Side-chain changes in an antibody Fv designed against shikimate kinase 1

The target was shikimate kinase 1 from Foxunavirus, possibly a single domain of it: MSRVSLVVYGPQGCGKSINADKIRAAFGLDNIVDDWHGKTAIPFNGTLVLTCDRVAFNSVHGILRMEFNEAMRQADLA

The starting antibody Fv: VH: QVQLQESGPGLVKPSETLSLTCTVSGFSKPLDLWHWVRQAPGKGLEWLGVIFIDGNTFYNTPFTSRLTISVDTSKNQFSLKLSSVTAADTAVYYCARSDGTEIDHWGQGTLVTVSS VL: EIVLTQSPDFQSVTPKEKVTITCRASQSVSNYLHWYQQKPDQSPKLLIKHATTLESGIPSRFSGSGSGTDFTLTINSLEAEDAATYYCQQTDTLPLTFGQGTKLEIK

The two are predicted to dock like this:
């Protein structure tokens, strides 16, 4: 099933990179973009975007946004 | 199974605000997308916009100044407000859900007529 | 904005015959192209998702093909109940867009 992209925010060192594949799989996503700073377009489909940049995260529109702890909670429910 | 039901006034005066609510029953997930789509009599489908569960939205270009979509998760509802309506806004309005990006559930549709 | 152009706008067809409807995108939408059927006075219904995947409960006479910019919906051995308007939709890029529709009538 093809799923819409997801942007996950967490502060540096929170475990985003270590847990990226778990989150990607739980949300049915195909790709990971790590260390995103708001300078590249997010595809509408299929991409988990990880960022520690709160300003870039807050400026996202038309894509689901989630804090890291919530993303992990949803991944554990999956 | 997900079910969607539109509600709201069927008649709206020109220059006023069209206001509709979609009540969602059944199971929903964080990545579900909630859409409004309309269809003028005898015409094709027109996508108006989308809202995610976190309230993030995107509106189709012609509607960016007039359209507001909002969600009330405590009531399992999302809503549409379209301001400054004219006869061109007369249409059947559908609420809809995507599990992924394709729309797999549609409401029954409600006709809204803009007339004096 | 990605424009989807369907062809033909209208077609009158004989039962049991094969029907093809095309949808052309103004730029690539990969496989994020879906087909809907709308019968008179009804809500649209999903037929084909991601260009080629038949939705659960849809008869096997319906099929989809294509990727990128050129897509086809095929109805093998048309039945009377297939009289409807068919729409393609892309979900690759916001804003999401529909084709203008193809109306099929049965002779």
């Amino acid at each position: 099933m093809s799923r819409v992209s997801l942007v996950v925010y967490g502060p540096q060192g929170c475990g985003k990179s270590i847990n990226a594949d778990k989150i990607r799989a739980a949300f049915g996503l195909d790709n990971i973009v790590d260390d995103w700073h708001g300078k590249t377009a997010i595809p509408f489909n299929g991409t988990l975007v990880l960022t520690c940049d709160r300003v870039a995260f807050n400026s996202v529109h038309g894509i689901l946004r989630m804090e890291f702890n919530e993303a992990m909670r949803q991944a554990d429910l999956a | 199974q997900v079910q969607l039901q539109e509600s709201g006034p069927g008649l709206v005066k020109p220059s006023e605000t069209l206001s509709l609510t979609c009540t969602v029953s059944g199971f929903s997930k964080p990545l579900d997308l909630w859409h409004w789509v309309r269809q003028a009599p005898g015409k094709g489908l027109e996508w108006l916009g989308v809202i995610f569960i976190d309230g993030n939205t995107f509106y189709n270009t012609p509607f960016t100044s007039r359209l507001t979509i909002s969600v009330d998760t405590s009531k399992n509802q999302f809503s549409l407000k379209l301001s400054s309506v004219t006869a061109a806004d007369t249409a059947v309005y559908y609420c809809a859900r995507s599990d992924g990006t394709e729309i797999d559930h549609w409401g029954q549709g409600t006709l809204v007529t803009v007339s004096s | 904005e990605i424009v989807l152009t369907q062809s033909p706008d209208f077609q009158s067809v004989t039962p049991k015959e094969k029907v093809t409807i095309t949808c052309r995108a103004s730029q690539s939408v990969s496989n994020y192209l879906h087909w809907y059927q709308q019968k008179p006075d009804q809500s649209p219904k999903l037929l084909i998702k991601h260009a080629t995947t038949l939705e659960s409960g849809i008869p096997s006479r319906f099929s989809g093909s294509g990727s990128g910019t050129d897509f086809t919906l095929t109805i093998n051995s048309l039945e009377a109940e297939d009289a409807a308007t068919y729409y393609c939709q892309q979900t690759d890029t916001l804003p999401l867009t529909f084709g203008q529709g193809t109306k099929l009538e049965i002779k």

The site was mostly loops. The heavy chain covered target Arg3, Val4, Phe27 and the stretch from Val60 to Arg65, the light chain met target Ser2 and Asn45, and both touched target Phe44. Numbering is sequential along each chain. All structures and shifts in binding described here were computed, not measured. Each design was made from the parent sequence, meaning the best one up to that point.

Under heavy-chain Asp54Lys, predicted affinity fell sharply. The aspartate had formed a salt bridge with target Arg65 and a hydrogen bond to its backbone. The variant could not be placed reliably, but repulsion between lysine and arginine was a plausible cause.

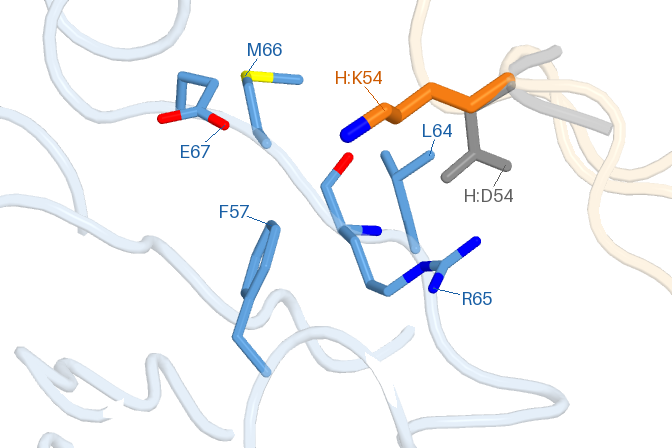
Heavy-chain Asp54Lys overlaid on the parent pose near target Leu64 and Arg65, with the old side chain gray, the new one orange and target residues blue. The close-ups each come from a single predicted structure, whose polar contacts are dashed; some don't hold up in repeat predictions, and the text doesn't count them.

The next design combined heavy-chain Asp54Trp with light-chain His50Ser and Leu94Ile, and modelled binding worsened greatly. These changes removed an acidic partner of target Arg65, a histidine grazing target Ser2 and a leucine against target Phe44 and Gly62. No dependable structure emerged to show which mattered.

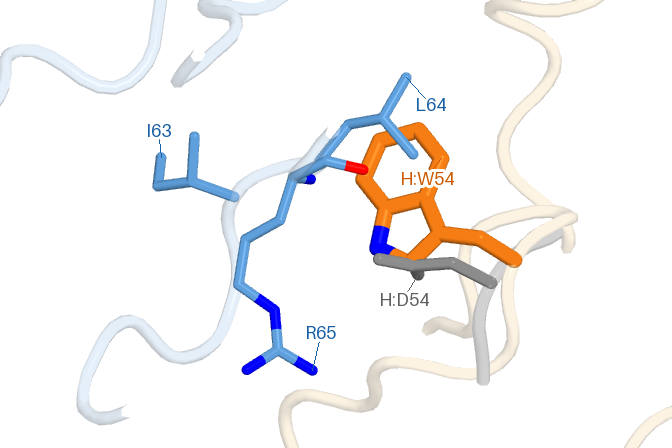
Heavy-chain Asp54Trp overlaid on the parent pose near target Ile63, Leu64 and Arg65.

After heavy-chain Asp54Thr and light-chain Leu94Glu, predicted binding was much reduced. Threonine kept the hydrogen bond to the backbone of target Arg65 but lost the salt bridge, while glutamate put a charge against target Phe44, where leucine probably suited better. Heavy-chain Asn56 also lost hydrogen bonds to the target backbone.

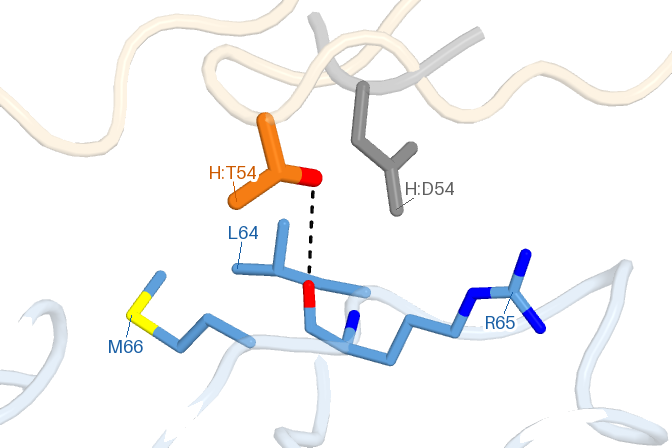
Heavy-chain Asp54Thr with target Leu64, Arg65 and Met66.

With heavy-chain Leu31Gln in place, computed binding was stronger than for the parent sequence. Leucine, in CDR-H1, had only rested against target Arg3, Phe27 and Leu64. Glutamine hydrogen-bonded to the backbone of target Val4 and Phe27, and neighbouring heavy-chain Asp32 gained a salt bridge to target Arg3. The amide probably satisfied polar groups that a hydrocarbon could not. The change was carried forward.

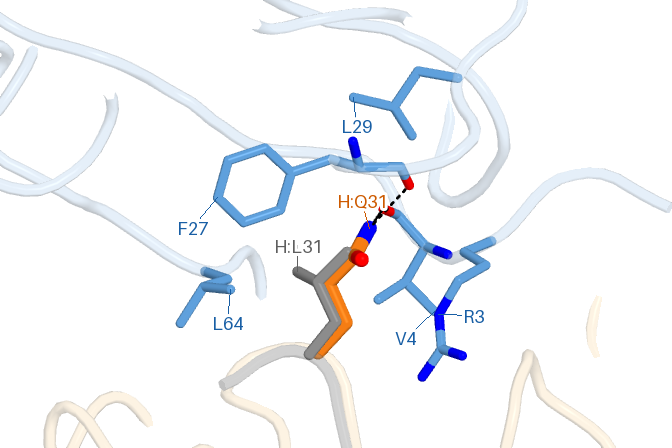
Heavy-chain Leu31Gln with target Arg3, Val4 and Phe27.

Under heavy-chain Phe52Glu and Asp54Trp, expected affinity dropped steeply. The phenylalanine in CDR-H2 had covered target Val4, Gly62, Ile63 and Leu64, of which glutamate reached only Leu64. Tryptophan lay against target Met66 and Glu70, giving up the bond to the Arg65 backbone. Either loss could have been responsible.

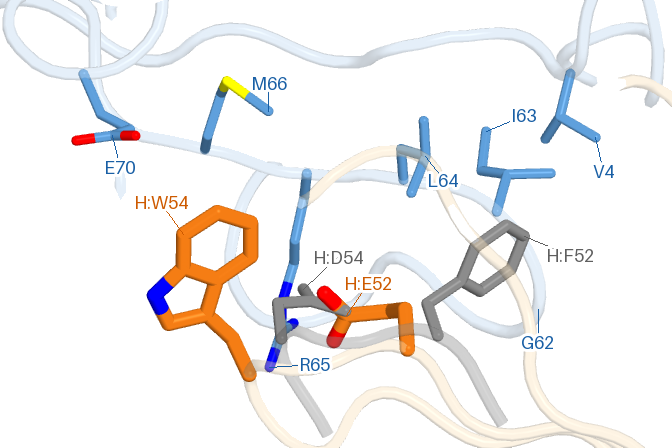
Heavy-chain Phe52Glu and Asp54Trp with target Val4, Gly62 to Met66, and Glu70.

Light-chain Tyr32Arg came next, and predicted binding became far worse. This CDR-L1 tyrosine had hydrogen-bonded to target Ser2 and leaned on Asn45. A flexible, charged arginine may have replaced the ring poorly, though its position remained uncertain.

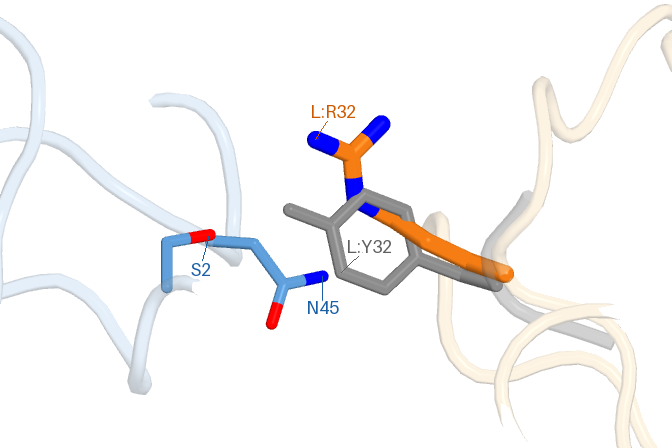
Light-chain Tyr32Arg overlaid on the parent pose near target Ser2 and Asn45.

After heavy-chain Asp54Asn, modelled binding was greatly reduced. Asparagine held the bond to the backbone of target Arg65 but lost contact with Leu64. Every replacement tried here had removed a negative charge, suggesting that attraction to the arginine mattered. However, this parent sequence showed no salt bridge there, so the contacts explained little of the drop.

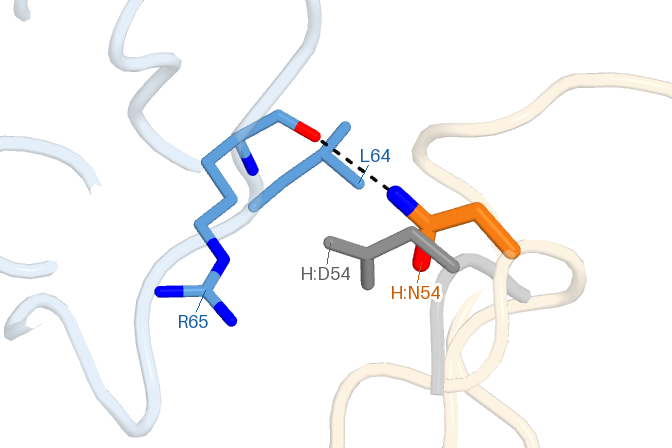
Heavy-chain Asp54Asn with target Leu64 and Arg65.

With heavy-chain Gln31Leu and Phe52Tyr, predicted binding was far weaker than for the parent sequence. Tyrosine added a hydrogen bond to the backbone of target Gly62. Leucine surrendered those to target Val4 and Phe27, and the heavy-chain Asp32 salt bridge disappeared, which probably outweighed any gain.

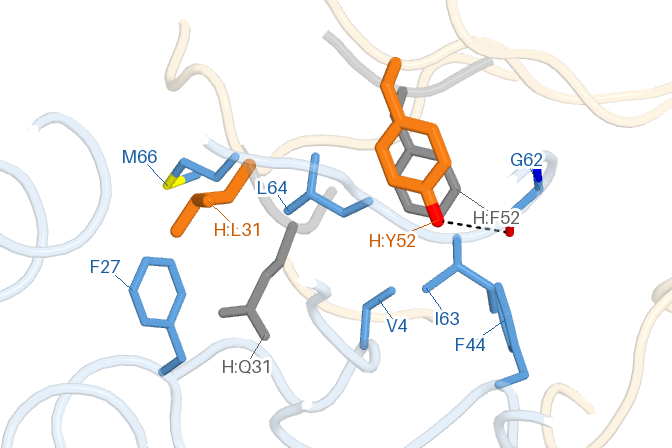
Heavy-chain Gln31Leu and Phe52Tyr with target Val4, Phe27 and Gly62 to Leu64.

Under heavy-chain Asp99Glu and Thr101Ser, both in CDR-H3, computed affinity went up. Position 99 traded its salt bridge with target Arg3 for a hydrogen bond from its own backbone, and the smaller serine largely withdrew from target Phe44. Heavy-chain Asn56 regained a bond to the backbone of target Val60. These contacts did not clearly explain the gain. Both changes were kept.

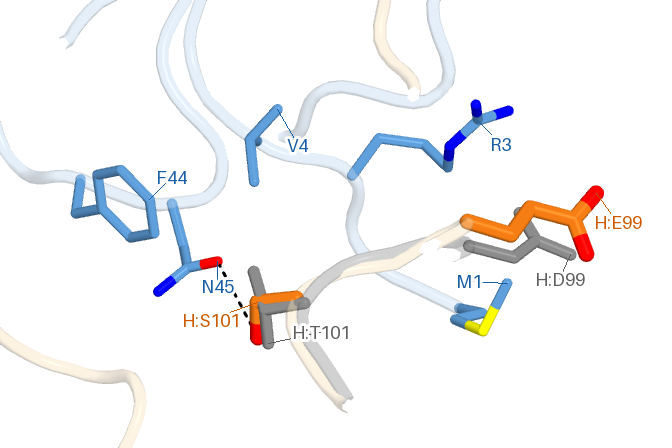
Heavy-chain Asp99Glu and Thr101Ser with target Arg3, Phe44 and Asn45.

The following design joined heavy-chain Leu33Asp and Asn56Arg to light-chain Thr91Glu, and predicted binding deteriorated badly. Charges replaced a leucine against target Val4 and Phe44, an asparagine bonded to the backbone around target Gly62, and a threonine whose backbone bonded to target Asn45. Acid beside hydrophobic residues was one possible cost, but the pose was too uncertain to tell.

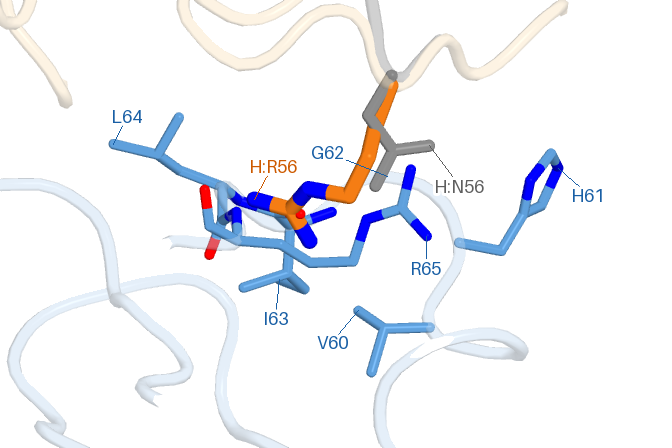
Heavy-chain Asn56Arg overlaid on the parent pose near target Val60 to Arg65.

After heavy-chain Phe52Tyr, Asn56Asp and Gly100Thr, modelled binding was improved. Tyrosine retained aromatic packing and bonded to the backbone of target Gly62. Asp56 gave up the asparagine's hydrogen bonds and took over the salt bridge to target Arg65 from heavy-chain Asp54, which had regained it in the parent sequence. Threonine added packing against target Met1 and Arg3, and heavy-chain Glu99 formed a salt bridge with that arginine. All three changes were carried forward, their separate contributions unknown.

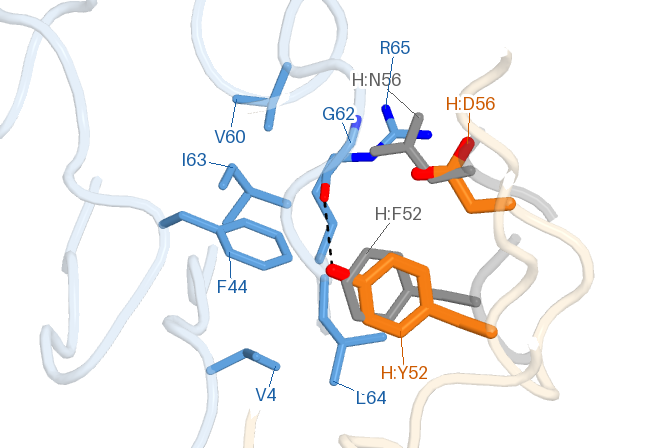
Heavy-chain Phe52Tyr and Asn56Asp with target Val60 and Gly62 to Arg65.

With heavy-chain Tyr52His and Ser101Thr plus light-chain Asp92Asn, expected binding was much weaker than for the parent sequence. The tyrosine had covered target Gly62 to Leu64, the serine had by now bonded to target Asn45, and the aspartate had made only glancing contact. Histidine may have been too small, but there was no trustworthy pose to confirm it.

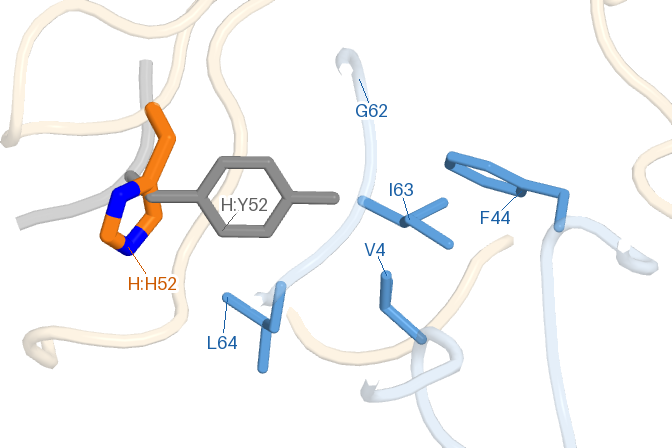
Heavy-chain Tyr52His with target Val4, Phe44 and Gly62 to Leu64.

Under heavy-chain Gln31Leu and Thr100Gln, predicted affinity went down a long way. Gln100 still touched target Met1 and Arg3, whereas Leu31 lost the hydrogen bonds to target Arg3, Val4 and Phe27. Position 31 therefore looked the likelier cause, and new polar contacts in CDR-H2 did not compensate.

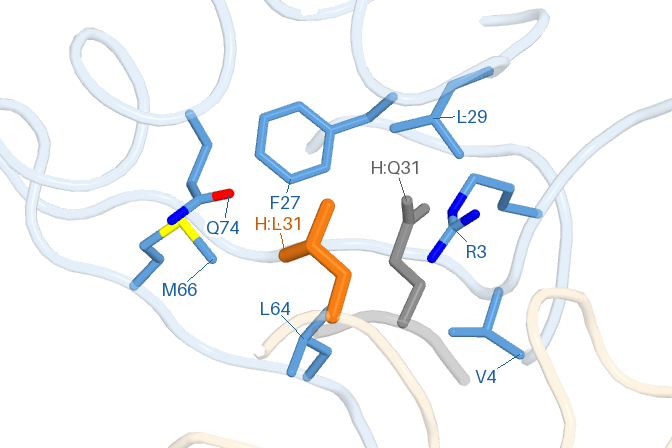
Heavy-chain Gln31Leu with target Arg3, Val4, Phe27 and Leu64.

Heavy-chain Gln31Leu was then paired with heavy-chain Tyr52His, and computed binding worsened severely. Leucine again lacked the glutamine's hydrogen bonds. Histidine touched only target Leu64, leaving Gly62 and Ile63, so both loops probably shared in the loss.

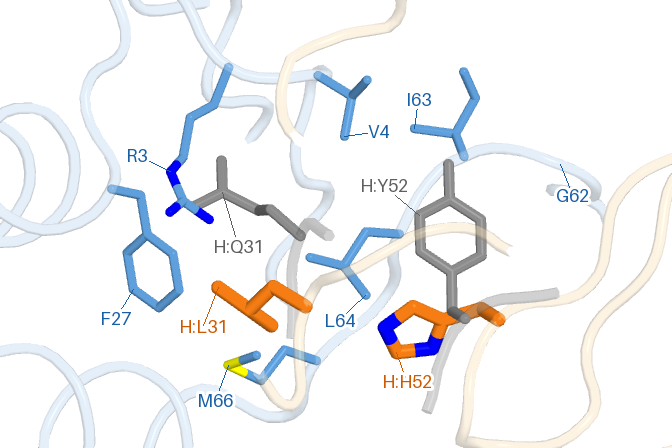
Heavy-chain Gln31Leu and Tyr52His with target Arg3, Val4, Phe27 and Gly62 to Leu64.

After heavy-chain Gln31Leu, Asp56Asn and Ser101Thr, all returns to starting residues, predicted binding was sharply reduced. Asparagine recovered its bonds to the target backbone, and threonine its contact with target Phe44. Gone were the glutamine's hydrogen bonds, the serine's bond to target Asn45 and the Asp56 salt bridge, although heavy-chain Asp54 paired with target Arg65 instead.

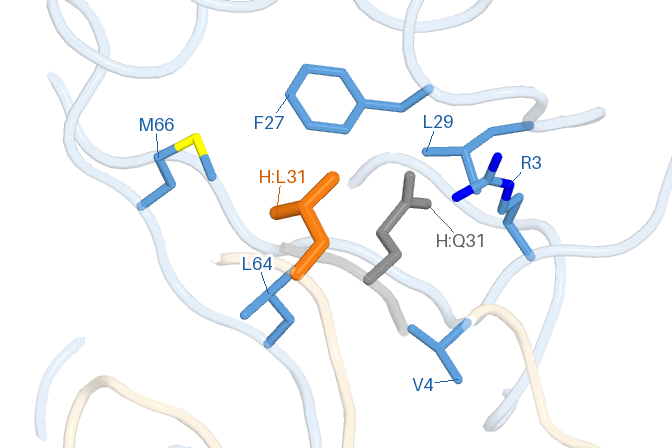
Heavy-chain Gln31Leu with target Arg3, Val4, Phe27 and Met66.

With heavy-chain Asp56Asn and light-chain Asp92His and Leu94Pro, modelled binding was weaker than for the parent sequence. Asparagine exchanged the salt bridge to target Arg65 for bonds to the Val60 and Ile63 backbone. Proline kept target Phe44 but lost Gly62, and histidine stayed peripheral. The missing charge pair or a stiffened CDR-L3 could have accounted for the decline.

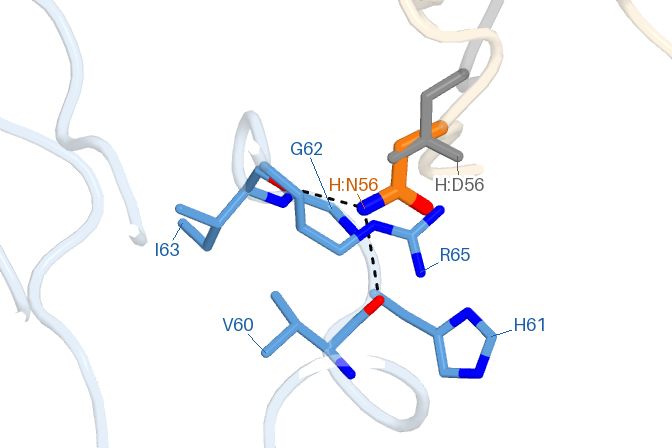
Heavy-chain Asp56Asn with target Val60 to Ile63, and Arg65.

Under heavy-chain Tyr52Trp and light-chain Leu96Phe, predicted affinity held about steady. Both new rings reached target Phe44, perhaps offsetting the lost hydrogen bonds from position 52 to target Gly62 and from heavy-chain Ser101 to target Asn45. The parent sequence was retained.

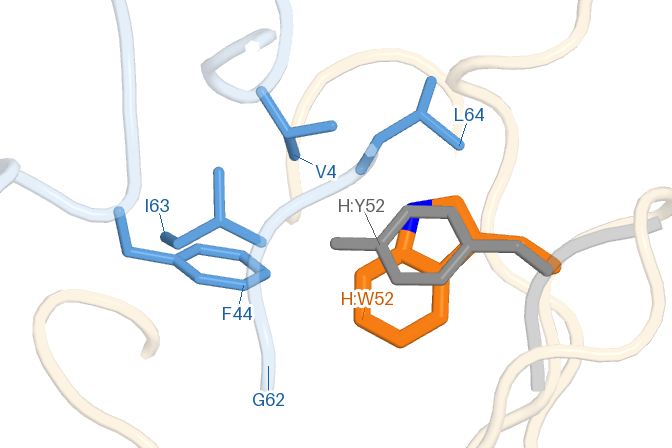
Heavy-chain Tyr52Trp with target Phe44, Gly62 and Leu64.

The best design carried heavy-chain Leu31Gln, Phe52Tyr, Asn56Asp, Asp99Glu, Gly100Thr and Thr101Ser. Its interface was modelled with confidence, and it was predicted to bind far better than the start: VH: QVQLQESGPGLVKPSETLSLTCTVSGFSKPQDLWHWVRQAPGKGLEWLGVIYIDGDTFYNTPFTSRLTISVDTSKNQFSLKLSSVTAADTAVYYCARSETSEIDHWGQGTLVTVSS VL: EIVLTQSPDFQSVTPKEKVTITCRASQSVSNYLHWYQQKPDQSPKLLIKHATTLESGIPSRFSGSGSGTDFTLTINSLEAEDAATYYCQQTDTLPLTFGQGTKLEIK

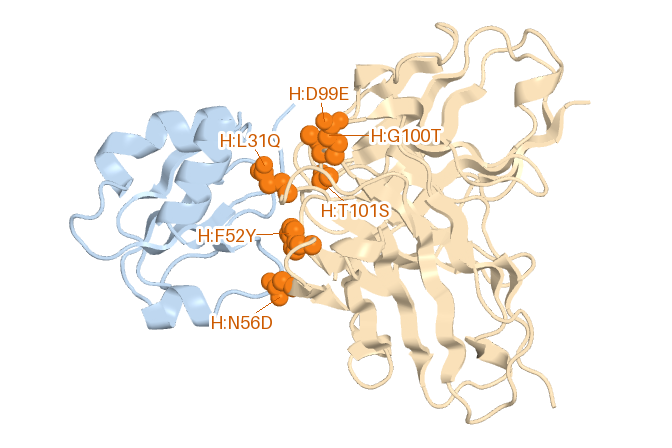
The final complex, with the target pale blue, the binder pale orange and side chains that differ from the start as orange spheres.

The predictions most clearly favored glutamine at heavy-chain 31, bonding to the backbone of target Val4 and Phe27. They also favored a large aromatic ring at heavy-chain 52, over target Gly62 to Leu64, and acids beside the arginines: heavy-chain Asp32 and Glu99 at target Arg3, and heavy-chain Asp56 at target Arg65. The best design kept heavy-chain Leu33 and light-chain Leu94 against target Phe44, and light-chain Tyr32 at target Ser2. Small hydroxyl-bearing residues at heavy-chain 100 and 101 met target Met1 and Asn45 respectively, though, like the changes at 52, 56 and 99, they were tested only in combination.

The predictions went against restoring leucine at heavy-chain 31, putting arginine at light-chain 32 and removing the charge at heavy-chain 54, the last tested only before Asp56 arrived. On the weaker evidence of combined changes, they also disfavored histidine or glutamate at heavy-chain 52 and acids in place of the leucines beside target Phe44.